Designing a minibinder for a Mycobacteroides ESAT-6-like protein

The ESAT-6-like protein from Mycobacteroides presents a long, mostly helical site where tryptophans, leucines and other nonpolar residues lie among glutamates, arginines and small polar groups. A binder has to cover the greasy surface without cutting charges or hydrogen-bonding groups off from water and leaving them unpartnered. The starting design is a 91-residue minibinder that meets this site with its second and third helices.

Target sequence: MTGAFSAQTSEMLGASDLAADAARDLQQELERLTQRWEDIASTWDGRSARAFRPEWDEWTKGAAKVIEALNGTAKLLAQHAYTFVDTDAGSRQNISGA

Starting binder sequence: SWEEFVKAAKEALKSGSPEEAEILKVLILEKVIEHLAEKAKEYLKIPREYLEKFAKAKTEEEREKVIKEYKKKLKELNKQIDEALELLEEL

The two are predicted to dock like this:
């Protein structure tokens, strides 16, 4: 309930926002680069273009994993921060009732 | 380093009281998020660079070199991300 507790809650919400922002940016760029990949792939008929496809797929799998992890941890941190806020609000309410 | 942080975090989680572990988990989550967000930015740069290099390459040999470099970059970055994800499973 001290200033350290409030600073920790503020830090948690900031990290949650950072994660959600990073996930959104990665998702938007995944969509843009997928379009760029499709444009490039539609004009390729060489062995190297076909060899690049599995490496592109590997990147999209990794990007999806990072997006999921960022969104999941953002949600987890926000839940923890709200728990701290609820405890703090409950304490203030008890003090006022007394 | 990140690797040293992961080792220290896992050890600290084993040795603390339940109350200490809860606070520690939050601190670890904050560091993991900062790390993953930084890695997400690095993840964006790989295809930006290598798709254009691949598209501009004029020979199959050049394209094969681009693919090899791309694969190496992804493997290194995926290792760092996998270490972070593994730590998250413990939280």
């Amino acid at each position: 309930m001290t200033g350290a507790f409030s600073a920790q809650t503020s830090e948690m919400l900031g990290a949650s926002d950072l994660a959600a922002d990073a996930a959104r940016d990665l998702q938007q760029e995944l969509e843009r680069l997928t379009q760029r990949w499709e444009d490039i792939a539609s004009t390729w008929d060489g062995r190297s273009a076909r060899a690049f496809r599995p490496e592109w797929d590997e990147w999209t799998k990794g990007a999806a994993k990072v997006i999921e992890a960022l969104n999941g941890t953002a949600k987890l941190l926000a839940q923890h921060a709200y728990t701290f806020v609820d405890t703090d609000a409950g304490s203030r309410q008890n003090i006022s009732g007394a | 380093s990140w690797e040293e942080f992961v080792k220290a975090a896992k050890e600290a989680l084993k040795s603390g009281s339940p109350e200490e572990a809860e606070i520690l988990k939050v601190l670890i989550l904050e560091k993991v998020i900062e790390h993953l967000a930084e890695k997400a930015k690095e993840y964006l740069k790989i295809p930006r660079e290598y798709l254009e290099k691949f598209a501009k390459a004029k020979t199959e040999e050049e394209r094969e070199k681009v693919i090899k470099e791309y694969k190496k970059k992804l493997k290194e970055l995926n290792k760092q991300i996998d270490e972070a994800l593994e730590l998250l499973e413990e939280l």

Nothing here is measured in a lab: the structures are predicted, and each effect is judged from the computed interface. Each step makes a change to the current lead, which is the best design so far and at first the starting sequence.

Step 1. L74R, in the binder's third helix, leaves predicted binding about the same. Leucine rests against target E58 and W59, and arginine keeps both contacts while adding a salt bridge to target E55. Its long carbon stem may stand in for leucine, but the new ion pair brings no evident benefit. L74 stays.

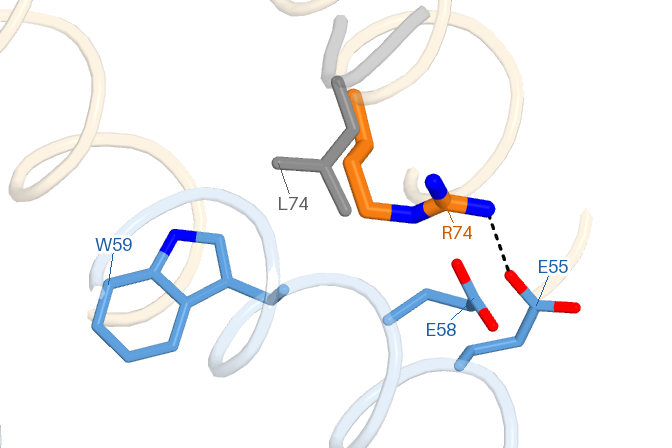
L74R beside target E55, E58 and W59, with the old side chain in gray, the new one in orange and target residues in blue. Here and below, any dashes link polar atoms that lie close in one sampled model; the text goes by what most predictions agree on, which may be fewer bonds.

Step 2. E30Q, in the second helix, has no appreciable effect on the modelled interaction. Glutamate touches target L77 and sits near the like charge of target E11. Glutamine removes that pairing and contacts target M12 as well as L77. The repulsion presumably costs little, and the lead keeps E30.

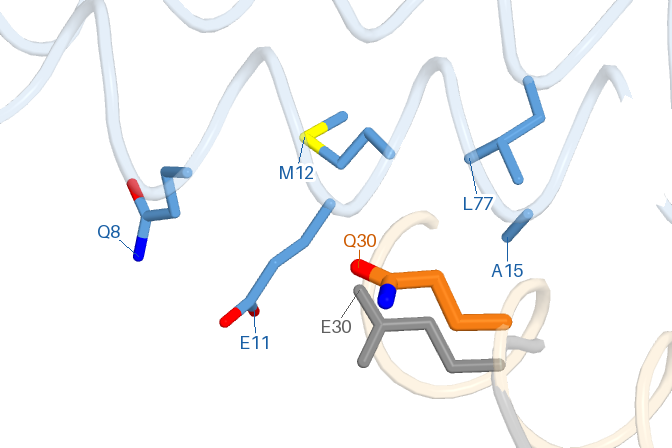
E30Q with target Q8, E11, M12, A15 and L77.

Step 3. With E60Y, in the third helix, the prediction holds level. A hydrogen bond to target S48 gives way to tyrosine lying against target R47 and S48. Binder R63 picks up a hydrogen bond to S48, while binder L51 and F54 lose touch with target F52 and S48, respectively. These exchanges may cancel, and the change is set aside.

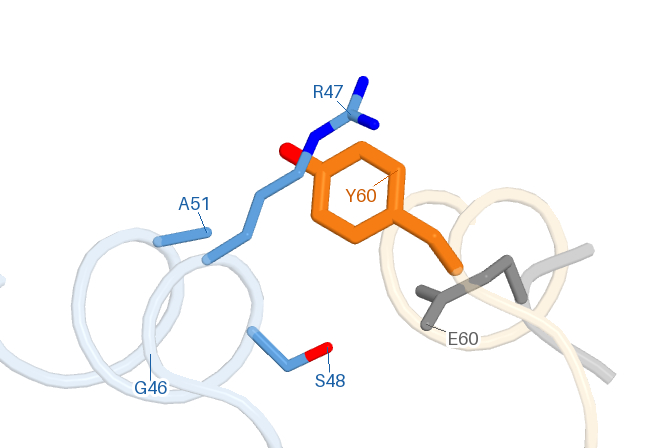
E60Y near target G46, R47, S48 and A51.

Step 4. F54D, in the second helix, gives a predicted loss. The phenylalanine ring nestles among target W44, S48, A49 and F52, whereas aspartate offers only a hydrogen bond to S48. Binder L51 also parts from target F52 and W56. A short, charged group seems a poor substitute in this aromatic patch, even with a new salt bridge from binder E60 to target R47. F54 is retained.

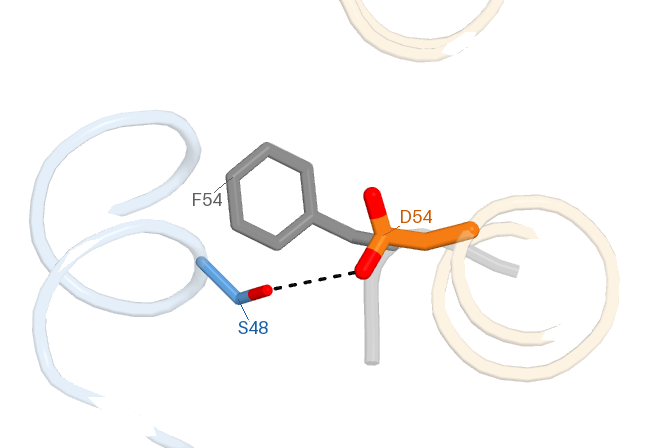
F54D and target S48, with the old binder superimposed on the new pose.

Step 5. L51R, a turn earlier in the same helix, is predicted to bind about as well as the current lead. Leucine touches target W37, I40, F52 and W56. Arginine gives these up and approaches the positive charge of target R36, whose salt bridge with binder E52 disappears. The contacts do not explain why this is tolerated. The lead keeps L51.

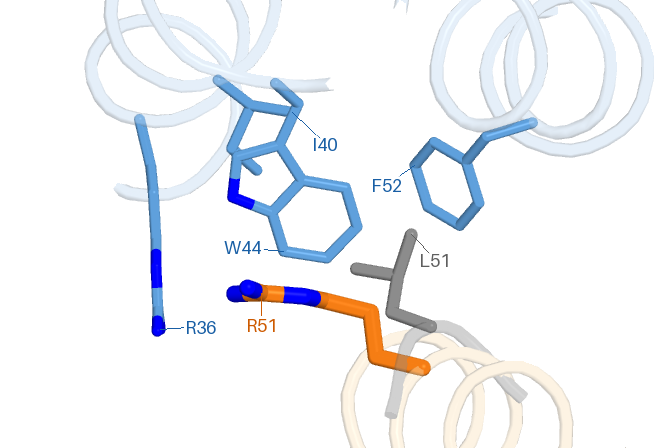
L51R with target R36, I40, W44 and F52, the old binder overlaid on the new pose.

Step 6. Y43H, in the second helix, makes the modelled interaction weaker. Both rings lie against target W59, G62 and A63, and histidine adds hydrogen bonds to W59 and the backbone of A63. Those bonds may not repay the cost of taking a smaller, more polar ring out of water, though the contacts alone do not account for the loss. Y43 stays.

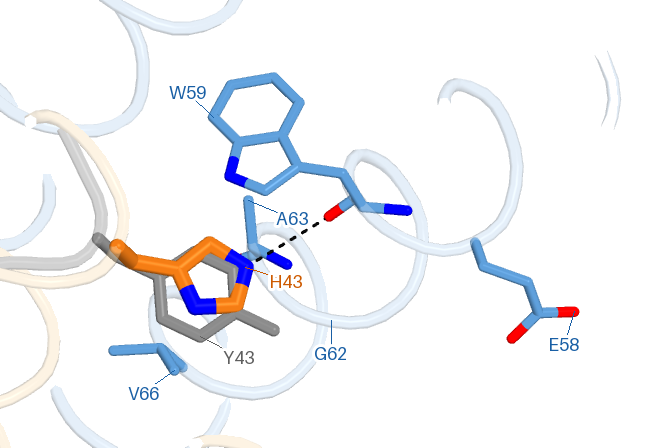
Y43H among target E58, W59, G62, A63 and V66.

Step 7. F54K produces a large predicted loss. Lysine still reaches target F52, but the ring's contacts with target W44, S48 and A49 are gone, and binder L51 loses target W56. Since either charge at position 54 weakens predicted binding, the likely cause is the exchange of a broad nonpolar ring for a group that prefers water. The change is dropped.

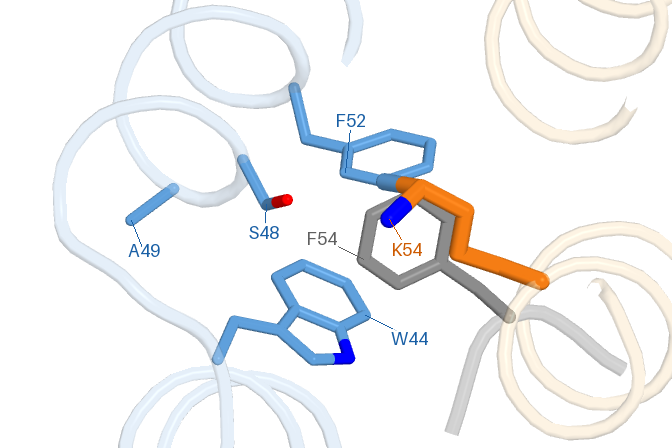
F54K beside target W44, S48, A49 and F52.

Step 8. I67N, in the third helix, brings a predicted gain. Isoleucine contacts target S48, A51 and F52; asparagine stays against F52 and hydrogen-bonds to the backbone of S48. Nearby, binder Y50 now meets target F52 and W56, while binder L51 trades target I40 and F52 for L33. The benefit could come from the amide's hydrogen bond, the repacking or both. This design becomes the current lead.

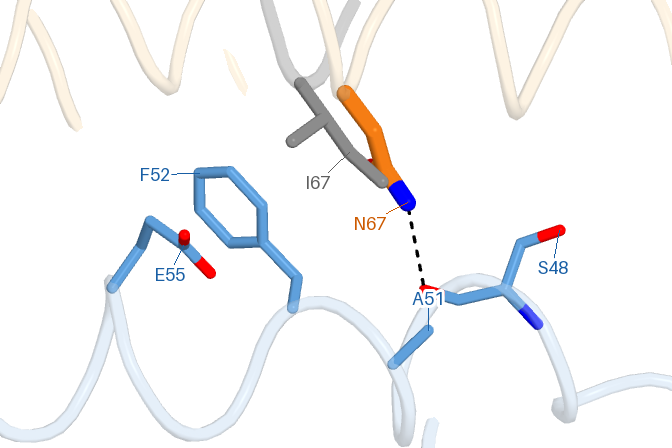
I67N with target S48, A51, F52 and E55.

Step 9. E22S, in the second helix, makes no real difference to predicted binding. In the current lead this glutamate hydrogen-bonds to target H80, while the shorter serine finds no lasting partner. That bond appears dispensable, perhaps because water can replace it. The lead continues with E22.

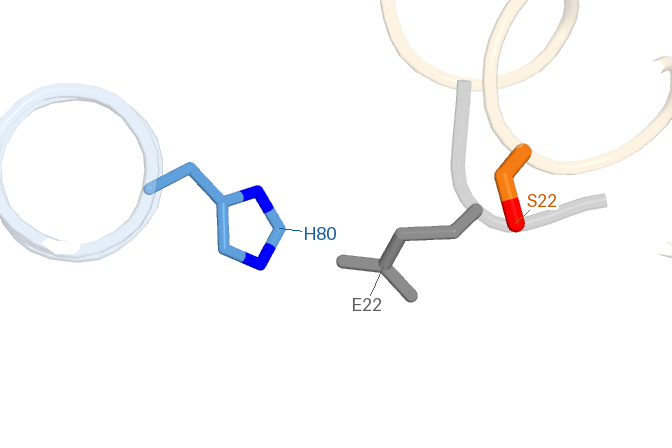
E22S and target H80.

Step 10. With P47M, in the second helix, the modelled interaction gets stronger. Methionine touches the same target residues as proline, W56 and W59. Elsewhere, binder I33, L51 and F54 gain target L18, I40 and W44, respectively, although some other contacts lapse. A flexible, sulfur-containing chain may fit the tryptophans better, and removing proline may let the helix settle differently. P47M joins I67N in the current lead.

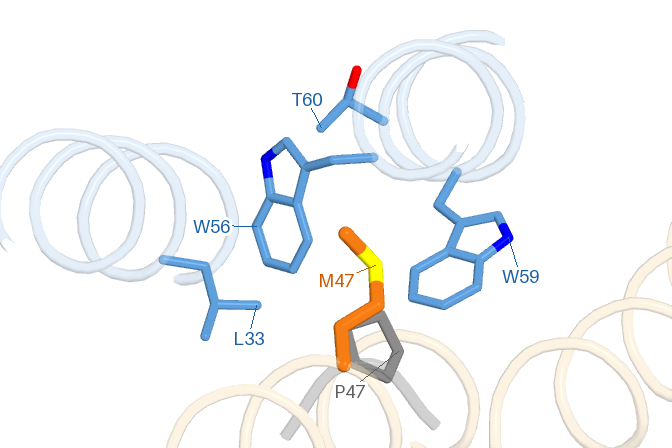
P47M among target L33, W56, W59 and T60.

Step 11. E52D, also in the second helix, is neutral in the prediction. Glutamate only grazes target R36 in the current lead, and the shorter aspartate forms a salt bridge with it. As in step 1, an added ion pair earns little, possibly because both charges are already well served by water. The change is not kept.

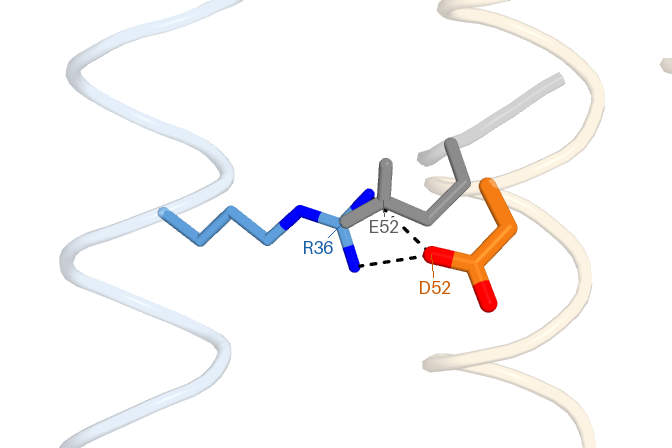
E52D beside target R36.

Step 12. After I23V, in the second helix, predicted affinity is essentially unchanged. Isoleucine makes only glancing contact with target Q8, and valine has no consistent partner. Binder L29 gains target T73 and binder F54 gains target F52, with no net effect. Position 23 seems peripheral, and I23 remains.

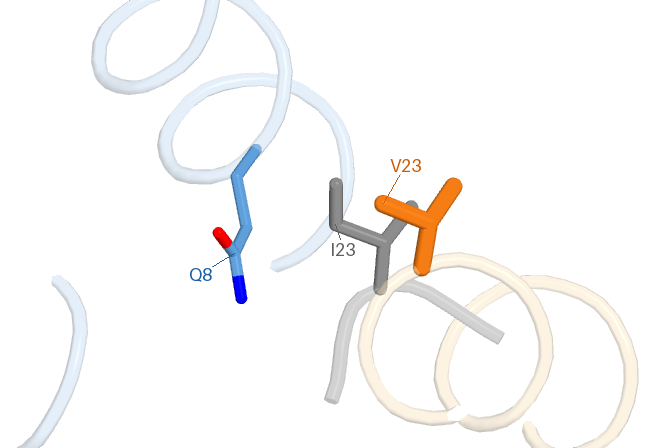
I23V and target Q8.

Step 13. The design with R48H, in the second helix, is predicted to bind more weakly. Arginine forms a salt bridge with target E29 and leans on target L33. Histidine keeps L33 but exchanges the bridge for a hydrogen bond to target R36, and binder Y43 loses a hydrogen bond to the backbone of target W59. Arginine's reach and charge probably suit this spot, so the loss may reflect both. R48 stays.

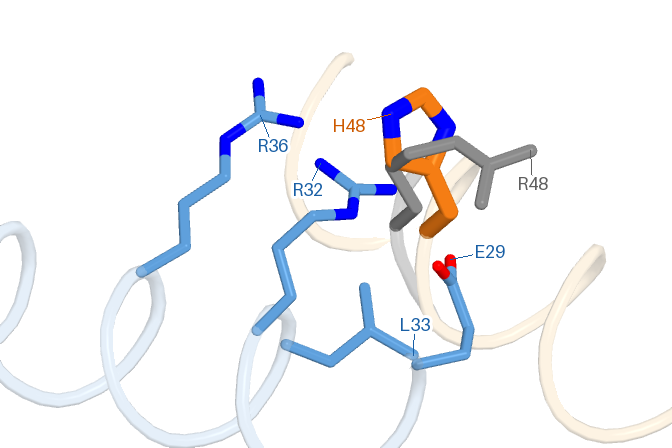
R48H with target E29, R32, L33 and R36.

Step 14. A40G, in the second helix, yields a predicted gain. Alanine's methyl group sits against target L26 and V66, which glycine only brushes. Reduced contact does not itself explain the result, and glycine usually destabilizes a helix. One possibility is that the extra room lets neighboring side chains seat better. The current lead now carries A40G/P47M/I67N.

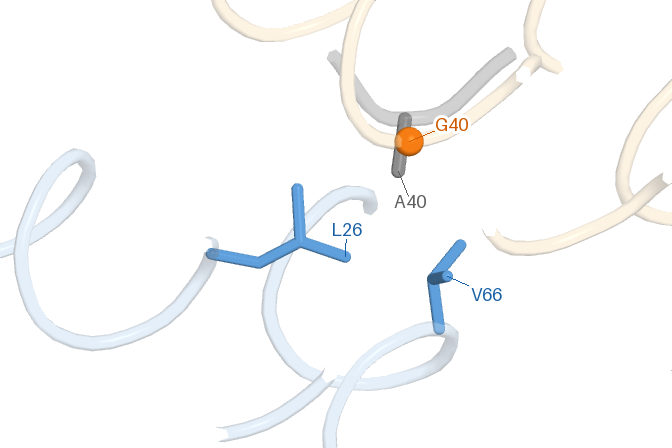
A40G near target L26 and V66.

Step 15. V26P, in the second helix, leaves the modelled interaction about as strong as before. Proline preserves valine's contact with target M12, while binder E30 slips away from target E11. A compact nonpolar side chain appears sufficient here, even one that can strain a helix. The lead retains V26.

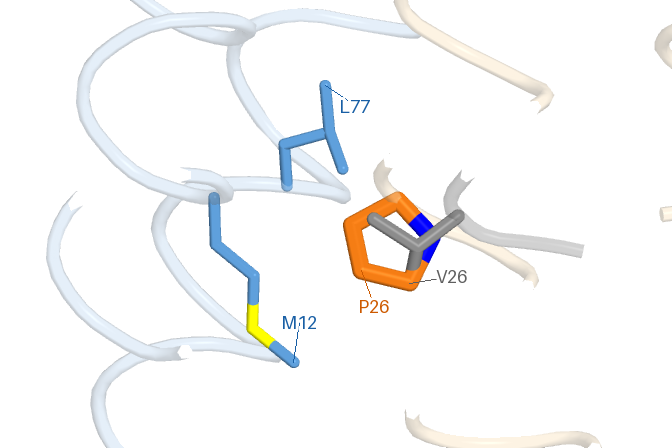
V26P beside target M12 and L77.

Step 16. L88Q, late in the third helix, gives neither a predicted gain nor a loss. Leucine scarcely reaches target A69 and T73, whereas glutamine hydrogen-bonds to T73 and the backbone of A69. Binder I33 meanwhile loses target L18. The new bonds may simply replace those the amide would make with water, and the change is not carried forward.

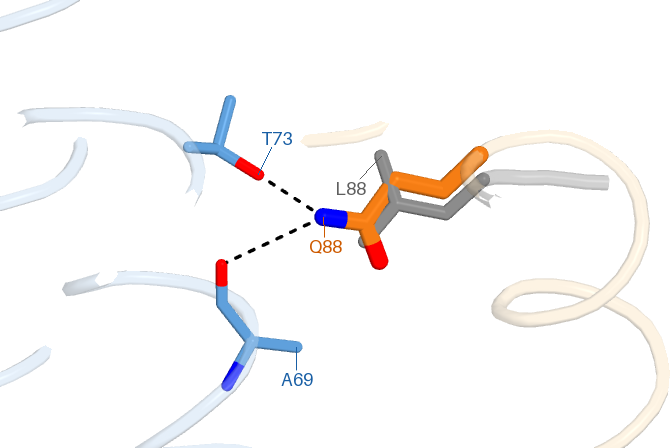
L88Q with target A69 and T73.

Step 17. With L85N, in the third helix, predicted binding stays about level. Leucine lies along target K65, while asparagine only skims K65 and A69. New contacts elsewhere, including binder M47 with target L33 and binder A55 with target I40, may offset this and the separation of binder Y50 from target F52. L85 is kept.

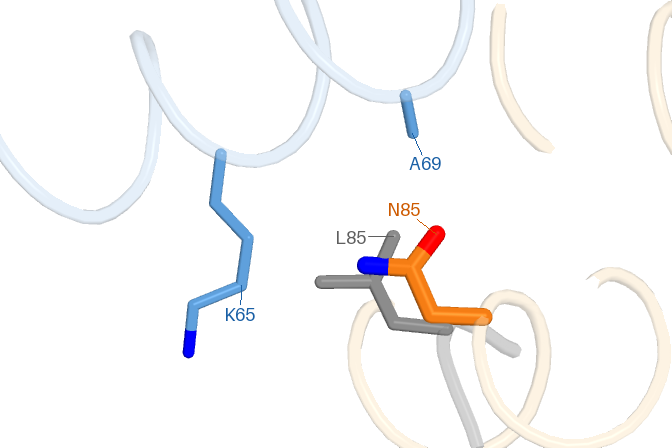
L85N near target K65 and A69.

The best design overall is A40G/P47M/I67N. It is predicted to bind far more tightly than the starting design, and its interface is modelled with confidence.

Final binder sequence: SWEEFVKAAKEALKSGSPEEAEILKVLILEKVIEHLAEKGKEYLKIMREYLEKFAKAKTEEEREKVNKEYKKKLKELNKQIDEALELLEEL

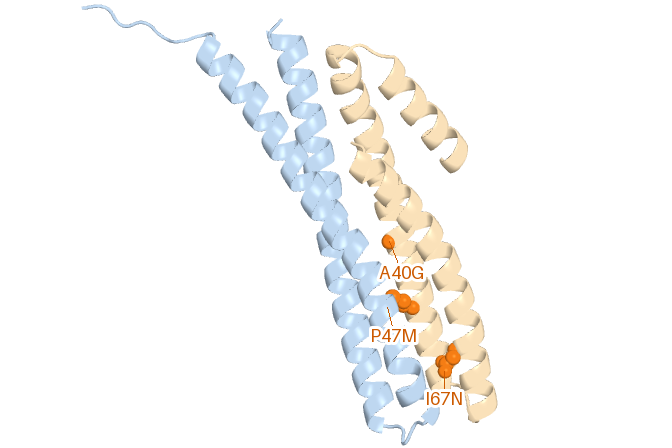
The whole final complex, with the target in pale blue, the binder in pale orange and the changes A40G/P47M/I67N as orange spheres.

The predictions favor a binder that covers the target's aromatic residues with substantial, largely nonpolar side chains. In the final model, binder F54 meets target I40, W44 and S48, binder Y43 lies over target W59, G62 and A63, and binder M47 and Y50 both contact target W56 and W59. Phenylalanine is preferred at 54, tyrosine over histidine at 43, and methionine over proline at 47. Binder I33, L36 and L44 extend the nonpolar surface, though they, like Y50, are untested. Binder L51 is also well surrounded, yet tolerates arginine.

Around this core, the predictions favor glycine over alanine at binder position 40, opposite target L26 and V66, and a small amide at 67, beside target F52. They also prefer a long, positive arginine at binder position 48. Neither the earlier hydrogen bond of N67 nor the salt bridge of R48 appears in the final model, so these preferences are firmer than their explanations.

The changes to avoid are a charge at binder position 54, above all, and histidine at 43 or 48. Adding salt bridges at 52 or 74, or hydrogen bonds at 88, brings no predicted gain, which suggests that fit along the nonpolar surface matters more to this target than extra polar contacts.